Biochemist: The target is a cystatin domain-containing protein from Eleutherodactylus coqui, or possibly one domain of it.

Its sequence is: MAINPYTCFIVASFLACAIGGGMMTGSYTSIPTNNTNVVQAANFAVMRYNQQSNDAHFYKRLDISSAEKQLVNGINYMITMQIGETSCRKNEVSGSGSGPSCDVANSDVLKIKSCIFKVYKSFTPEQLSLQNVKCTLDS

The starting minibinder is: DELDDQYSEGALELFRDQIEIIQMNRGNPQASQMFKQQLVKWIKKHNFSKEYVEKMQKEYGDDLKEVKYKAFGQ

Predicted structure:
Amino acid sequence: MAINPYTCFIVASFLACAIGGGMMTGSYTSIPTNNTNVVQAANFAVMRYNQQSNDAHFYKRLDISSAEKQLVNGINYMITMQIGETSCRKNEVSGSGSGPSCDVANSDVLKIKSCIFKVYKSFTPEQLSLQNVKCTLDS
Amino acid sequence: DELDDQYSEGALELFRDQIEIIQMNRGNPQASQMFKQQLVKWIKKHNFSKEYVEKMQKEYGDDLKEVKYKAFGQ
């Protein structure tokens, strides 16, 4: 079955319309930054950022400045927060071999980025996924 | 409420979020049914009691009637 953008709207949209064509989504609404589900999503976002970024250093979560959620088939979280480049290098996680790897949580911050993370939470299965990241260097 | 004390605040919020998703889709019976089945699975996974679901039914109305029946048989 060959699918192009316009054919996809008909064939793929037919299946999507049969399942989700009438699904409603909410608007984004503000939620407290100390909300347990926001904190979980923020920590997940930083972990995924570290896994997929090309930076030589591990980053840690800093201040969460705002959070919003949108009800969909699940929840989209839009989280604005700072992340800090730590002195822990990704290629030196094992350390010298005499002790544990570098303690990212307690390491000094070298550089700060302000980022907006979009994190999706599904309910069946119950999972988080990082959808989008946009960062700017603060310093 | 003492019923709420059995669950984390995060889990209670997510329960309400799922009810709101069901309510937003009342005009689409197929989608609404899918979200009700999703909530039933979630109730069972997190061991929400029948009493808690009945409390939420009082607050949110008939949208939870089928969910309660499917989760607990009543």

Every structure and every effect on binding we discuss is predicted by computation, not measured.

Biochemist: The first step is N47G. The binder's Asn47 sits in a loop and makes no consistent contact with the target. What happens?

Structural biologist: The mutation is computed to be favorable, and the variant becomes the incumbent, the design each new step starts from and is compared with. Gly47 doesn't engage the target either, but the binder's Gln38 gains a hydrogen bond to target Thr124. Glycine may let the loop relax, though that link is uncertain.

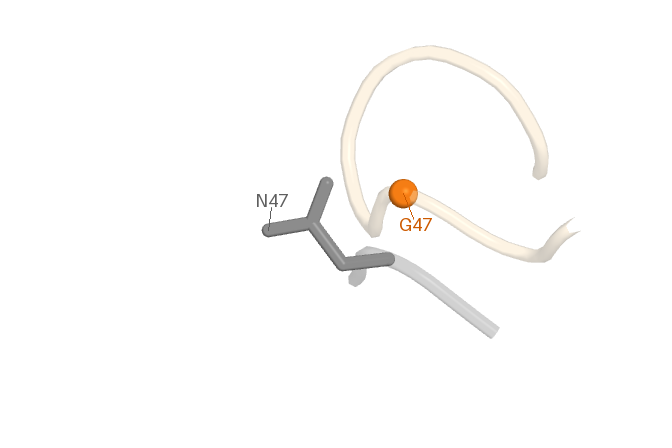
Close-up of N47G, with no target residue near enough to draw; in the close-ups, old side chains are gray, new ones orange and target residues blue. Only one of the repeated predictions is pictured each time, with dashes for its possible hydrogen bonds; the description keeps to bonds found in a majority of the models.

Biochemist: What about P29L? The binder's Pro29, in helix 3, has no lasting contact with the target.

Structural biologist: That is expected to hurt badly, and it is dropped. The binder can no longer be placed reliably on the target. Contacts don't explain this; perhaps proline's rigidity helps shape the start of the helix.

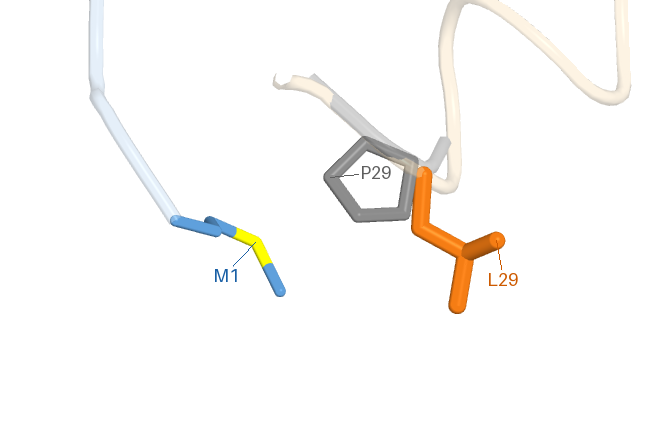
P29L, shown with target Met1.

Biochemist: In binder helix 2, Asp17 forms a salt bridge with target Lys69 and rests against Leu71 and Ile75. How does D17W fare?

Structural biologist: It is computed to be strongly unfavorable, so Asp17 stays. No dependable binding arrangement emerges. Tryptophan could in principle suit leucine and isoleucine, but it is bulky and offers the lysine no negative charge, which is probably the trouble.

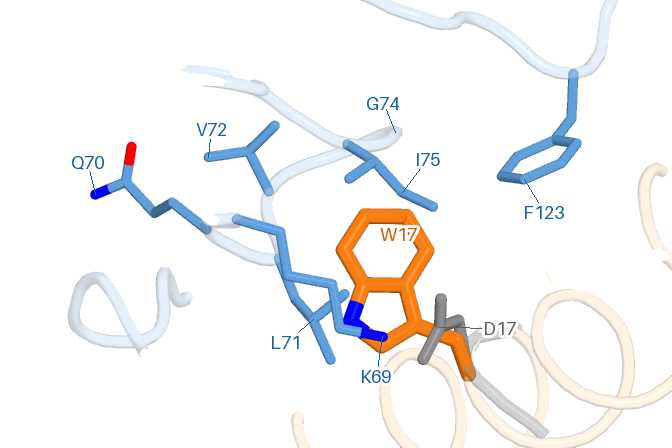
D17W, with target residues including Lys69, Leu71, Ile75 and Phe123.

Biochemist: G10A is also in helix 2, where the backbone of Gly10 hydrogen-bonds to target Asn37. What does a methyl group do?

Structural biologist: It is expected to hurt a great deal, and the incumbent stands. The position of the binder becomes uncertain. Alanine normally suits helices and has the same backbone bonding groups, so I infer that the target comes too close here to leave room for a side chain.

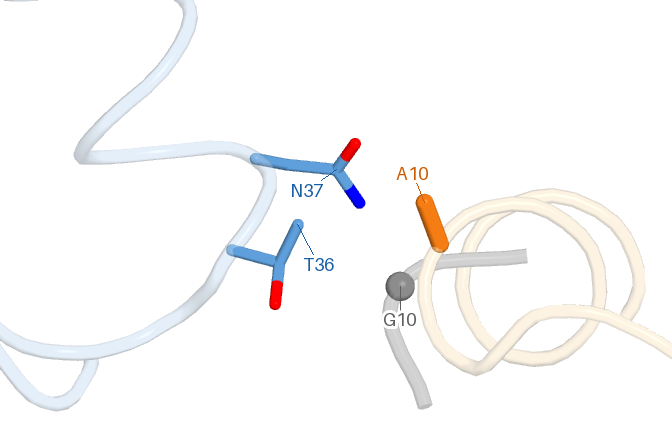
G10A beside target Thr36 and Asn37.

Biochemist: And G27V? The binder's Gly27 lies in the loop between helices 2 and 3, without a stable target contact.

Structural biologist: The computed effect is very unfavorable, so glycine is retained. Val27 finds no partner either. The binder's Asn25 gains contact with target Met24, while its Gln38 loses the hydrogen bond to Thr124. Those shifts hardly explain so large a penalty; the turn may need a backbone shape that branched valine resists.

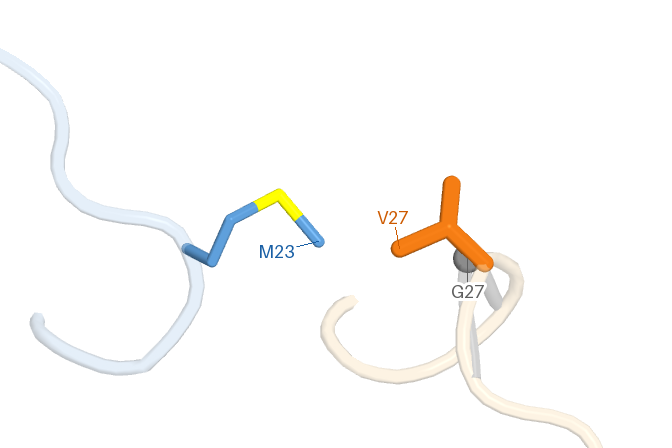
G27V near target Met23.

Biochemist: D17P replaces the binder aspartate that pairs with target Lys69 and touches Leu71 and Ile75. What is the prediction?

Structural biologist: Expect it to hurt severely; it isn't kept. There is no trustworthy model of the complex. As with tryptophan, the charge is gone, and proline, lacking a backbone NH, probably disrupts the helix too.

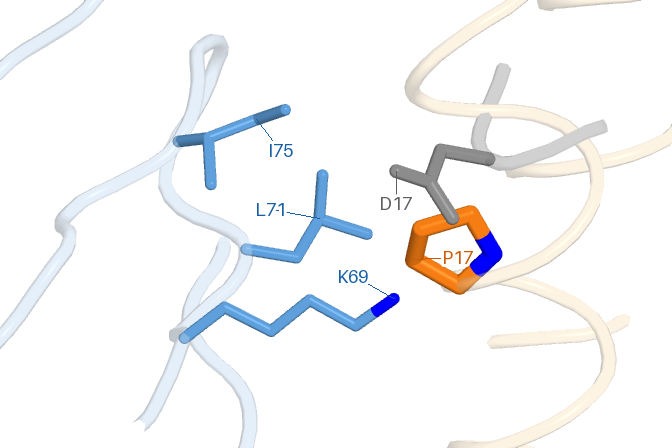
D17P facing target Lys69, Leu71 and Ile75.

Biochemist: Trp42, in binder helix 3, lies against target Phe123 and hydrogen-bonds to Glu126. What comes of W42Y?

Structural biologist: This one is expected to help, and it joins N47G in the incumbent. Tyr42 nestles against both Phe123 and Glu126, though without the hydrogen bond. Elsewhere, binder Asn25 picks up contact with target Met24, and binder Ile21 loses target Gly74. Tyrosine may preserve the aromatic packing while fitting the space more comfortably.

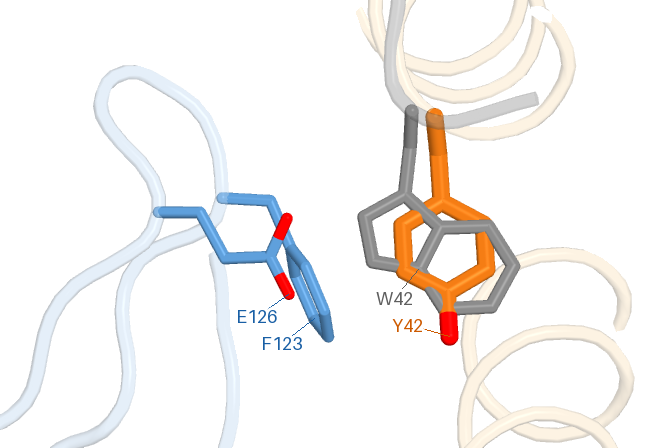
W42Y with target Phe123 and Glu126.

Biochemist: E20K reverses a charge in binder helix 2, where Glu20 leans on target Leu71. How does that go?

Structural biologist: It is computed to be highly unfavorable and is discarded. The prediction fails to settle on a bound position. Lysine could also lie against leucine, so lost packing is an incomplete explanation. A positive charge may be unwelcome on the helix face that meets target Lys69.

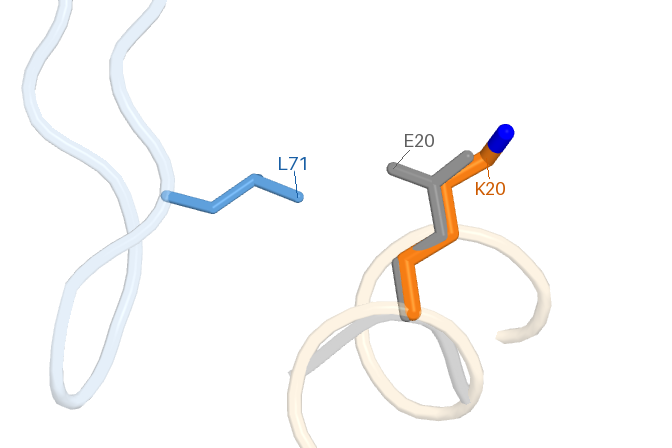
E20K next to target Leu71.

Biochemist: On the same helix, Glu13 hydrogen-bonds to target Asn35 and Asn37 and makes a salt bridge with Lys69. What of E13W?

Structural biologist: A large unfavorable effect is computed, leaving the incumbent unchanged. How the variant would dock is unclear. A big, neutral ring presumably cannot replace a carboxylate that reaches both asparagines and the lysine.

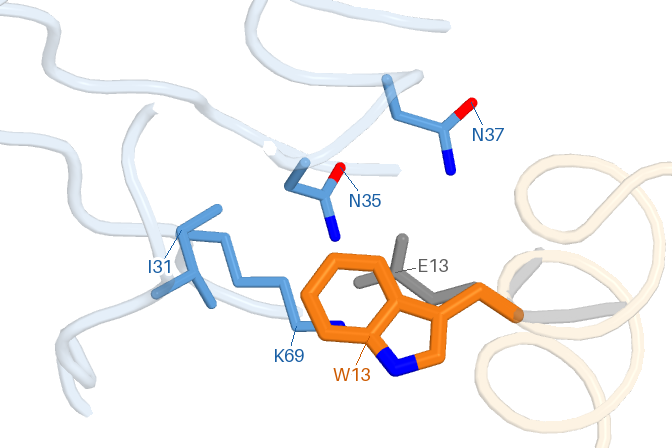
E13W among target Ile31, Asn35, Asn37 and Lys69.

Biochemist: Y42H changes the binder tyrosine that rests on target Phe123 and Glu126. Does the ring type matter?

Structural biologist: Histidine is expected to hurt considerably, so tyrosine remains. His42 has no persistent target contact. Binder Leu14 loses Phe123, although Ile21 gains it, and binder Asn25 and Met34 lose target Met24 and Met23, respectively. The smaller, more polar ring seems unable to hold this side of the interface in place.

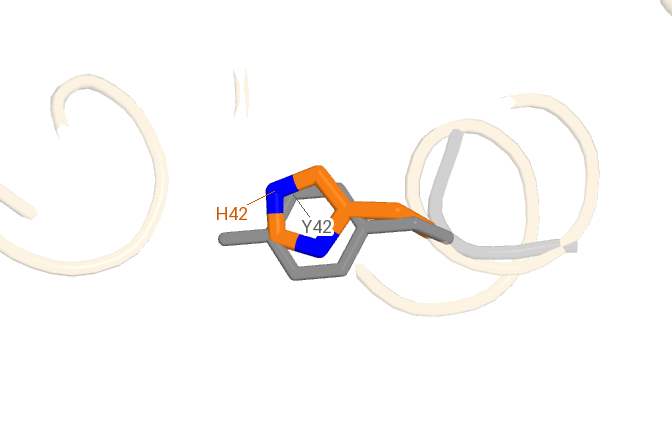
Y42H, with no target residue near enough to draw.

Biochemist: E13N puts an amide in place of the binder glutamate that meets target Asn35, Asn37 and Lys69. What follows?

Structural biologist: That is computed to be very unfavorable and goes no further. It yields no convincing complex. Asparagine can form hydrogen bonds, but it is shorter and uncharged, so polarity alone appears insufficient.

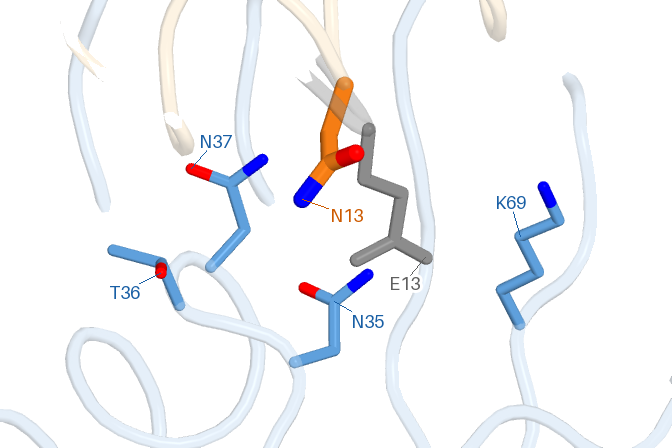
E13N with target Asn35, Thr36, Asn37 and Lys69.

Biochemist: Y42M swaps the binder's ring against target Phe123 and Glu126 for a flexible, nonpolar chain. How does it compare?

Structural biologist: It is expected to hurt greatly, and Tyr42 is kept. The binder's placement becomes unreliable. Since tryptophan and tyrosine both outperform histidine and methionine, the site probably wants a broad aromatic face.

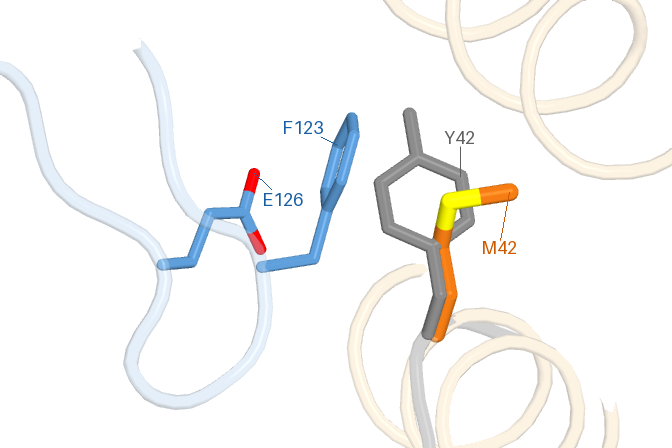
Y42M beside target Phe123 and Glu126.

Biochemist: What does D17S do? It replaces the binder aspartate bridging to target Lys69, alongside Leu71 and Ile75.

Structural biologist: Serine is computed to be sharply unfavorable, so the incumbent holds. No binding mode is well supported. Serine adds no bulk, which suggests that losing the charge, rather than crowding, is the common problem at this position.

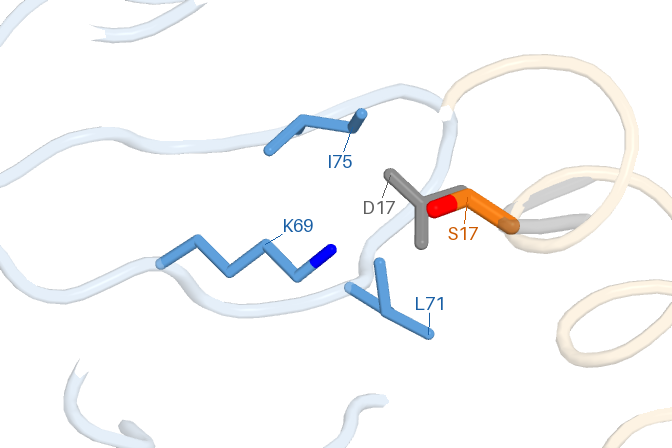
D17S with target Lys69, Leu71 and Ile75.

Biochemist: In the incumbent, Phe35 of binder helix 3 sits against target Asn73. What about F35T?

Structural biologist: The mutation is expected to hurt substantially and is set aside. The model cannot locate the binder with any assurance. Threonine likely leaves a gap where the ring meets the target's loop, and its branching is poorly suited to a helix.

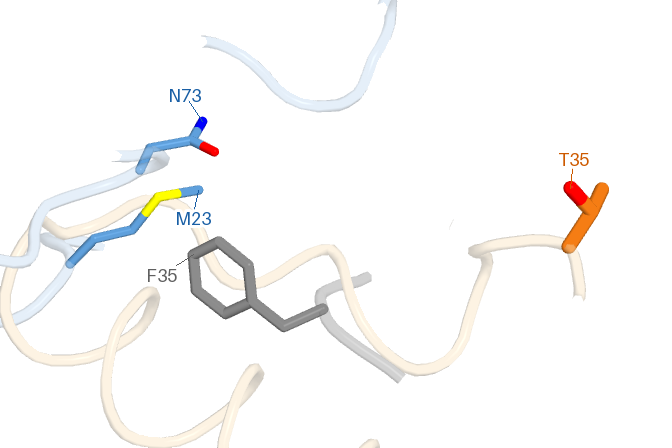
F35T near target Met23 and Asn73.

Biochemist: E13D keeps the charge but shortens the binder side chain that contacts target Asn35, Asn37 and Lys69. What results?

Structural biologist: It too is computed to be strongly unfavorable, and glutamate stays. Asp13 keeps the hydrogen bond to Asn35 but misses Asn37 and Lys69, and binder Tyr42 loses Phe123. Reach apparently matters along with charge.

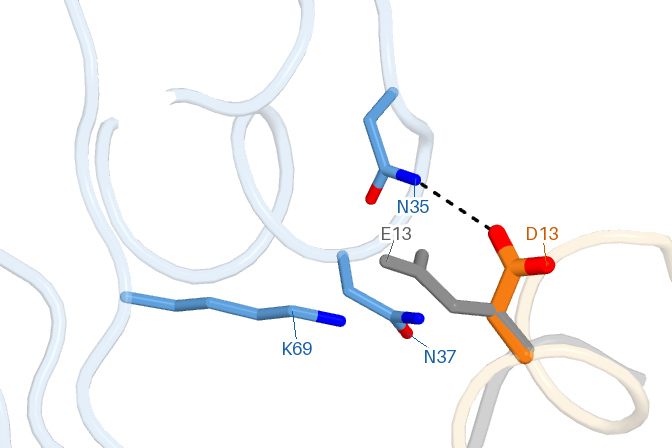
E13D with target Asn35, Asn37 and Lys69.

Biochemist: Leu14, in binder helix 2, lies against target Asn37, Lys121 and Phe123. How does L14D turn out?

Structural biologist: It is computed to be favorable and enters the incumbent alongside N47G and W42Y. Asp14 hydrogen-bonds to Asn37, forms a salt bridge with Lys121 and still touches Phe123, while binder Ile21 regains target Gly74. Leucine's neighbors here are largely polar, and satisfying them seems to outweigh bringing a negative charge near target Glu126.

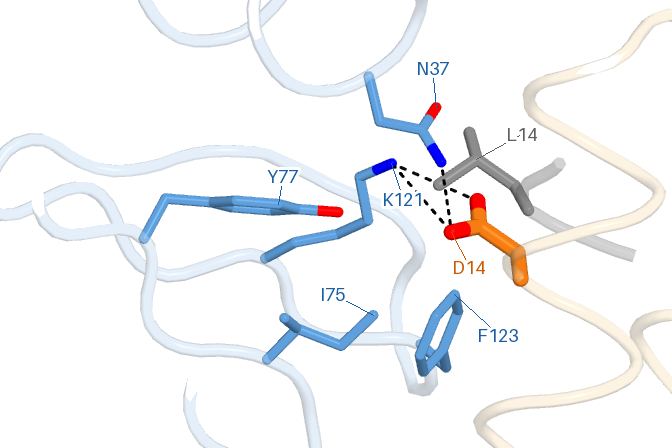
L14D among target Asn37, Ile75, Tyr77, Lys121 and Phe123.

Biochemist: E13R puts a long, positive side chain where the binder's glutamate bonds with target Asn35, Asn37 and Lys69. What is the effect?

Structural biologist: Arginine is expected to hurt markedly and isn't adopted. It merely rests against Asn35, with the hydrogen bonds and salt bridge gone. The backbone of binder Gly10 gains a hydrogen bond to target Thr36, but binder Phe35 loses a contact with target Met23. Lys69 probably repels arginine, so length without negative charge seems no use.

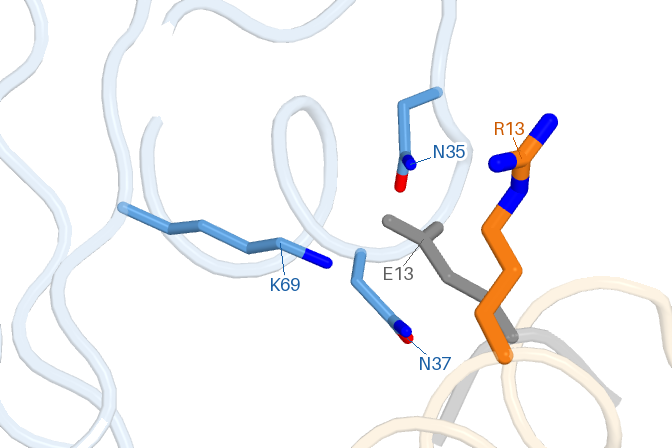
E13R facing target Asn35, Asn37 and Lys69.

Biochemist: Binder Asp17 touches target Leu71 and Ile75 as well as pairing with Lys69. What happens with D17L?

Structural biologist: The computed outcome is highly unfavorable, so aspartate is retained. Leu17 touches only Ile75. Binder Ile21 and Gln38 gain packing with target Phe123 and Thr124, respectively, but binder Glu20 loses Leu71, and binder Asn25 and Asn28 lose hydrogen bonds to the backbone of target Met24 and Gly22. Every replacement here removes the charge, which points to the Lys69 salt bridge as an anchor.

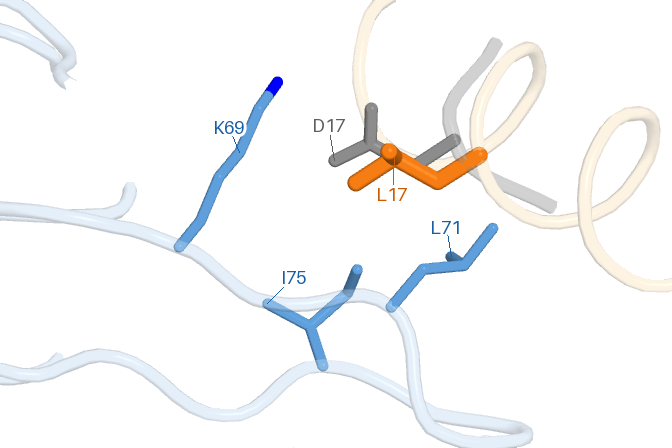
D17L beside target Lys69, Leu71 and Ile75.

Biochemist: Gln38, in binder helix 3, contacts target Phe123 and hydrogen-bonds to Thr124. And Q38H?

Structural biologist: That is expected to hurt, though less than the other setbacks, and glutamine stays. His38 touches Thr124 without the hydrogen bond and loses Phe123. A rigid ring probably cannot serve both partners as the flexible glutamine does.

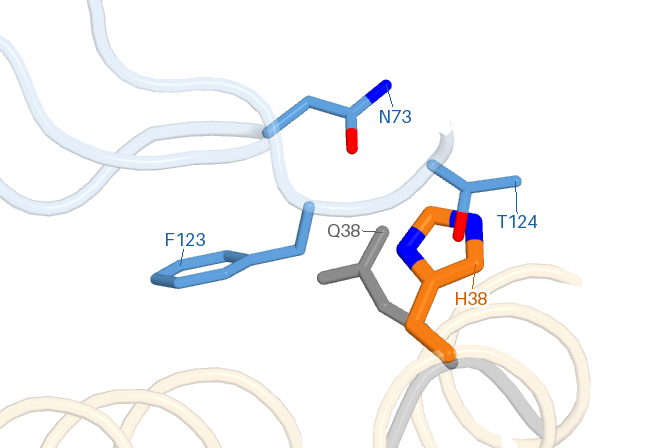
Q38H with target Asn73, Phe123 and Thr124.

Biochemist: Where does that leave the design?

Structural biologist: The best overall is L14D/W42Y/N47G. It is computed to be far more favorable than the starting design, and its interface is predicted with confidence.

Its sequence is: DELDDQYSEGALEDFRDQIEIIQMNRGNPQASQMFKQQLVKYIKKHGFSKEYVEKMQKEYGDDLKEVKYKAFGQ

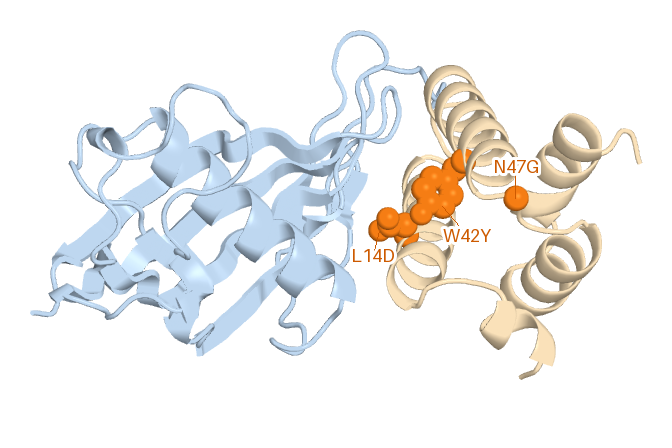
The whole final complex, with the target pale blue, the binder pale orange and side chains that differ from the start as orange spheres.

Biochemist: So what does this target want from a binder?

Structural biologist: The predictions favor precisely placed acids on binder helix 2: Glu13 reaching target Asn35, Asn37 and Lys69, Asp17 pairing with Lys69, and Asp14 meeting Asn37 and Lys121. Glycine at binder position 10 appears to allow the close approach to Asn37. Farther along, binder Glu20, Ile21 and Met24 cover target Leu71, and binder Asn25 and Asn28 bond to the backbone of the target's Gly22 to Met24 loop, though of these only Glu20 is tested.

On binder helix 3, they favor a large aromatic at 42, preferably tyrosine, against target Phe123; glutamine at 38 for Phe123 and Thr124; and phenylalanine at 35 for target Met23 and Asn73. Binder Lys45 and His46 engage target Glu126, but are also untested. Away from direct contact, the binder does better with Gly27, Pro29 and Gly47.

The changes to avoid, on these predictions, are neutralizing the acids at binder positions 13 and 17, shortening Glu13, putting positive charge at 13 or 20, adding a side chain at 10, and trading Phe35 or Tyr42 for something smaller.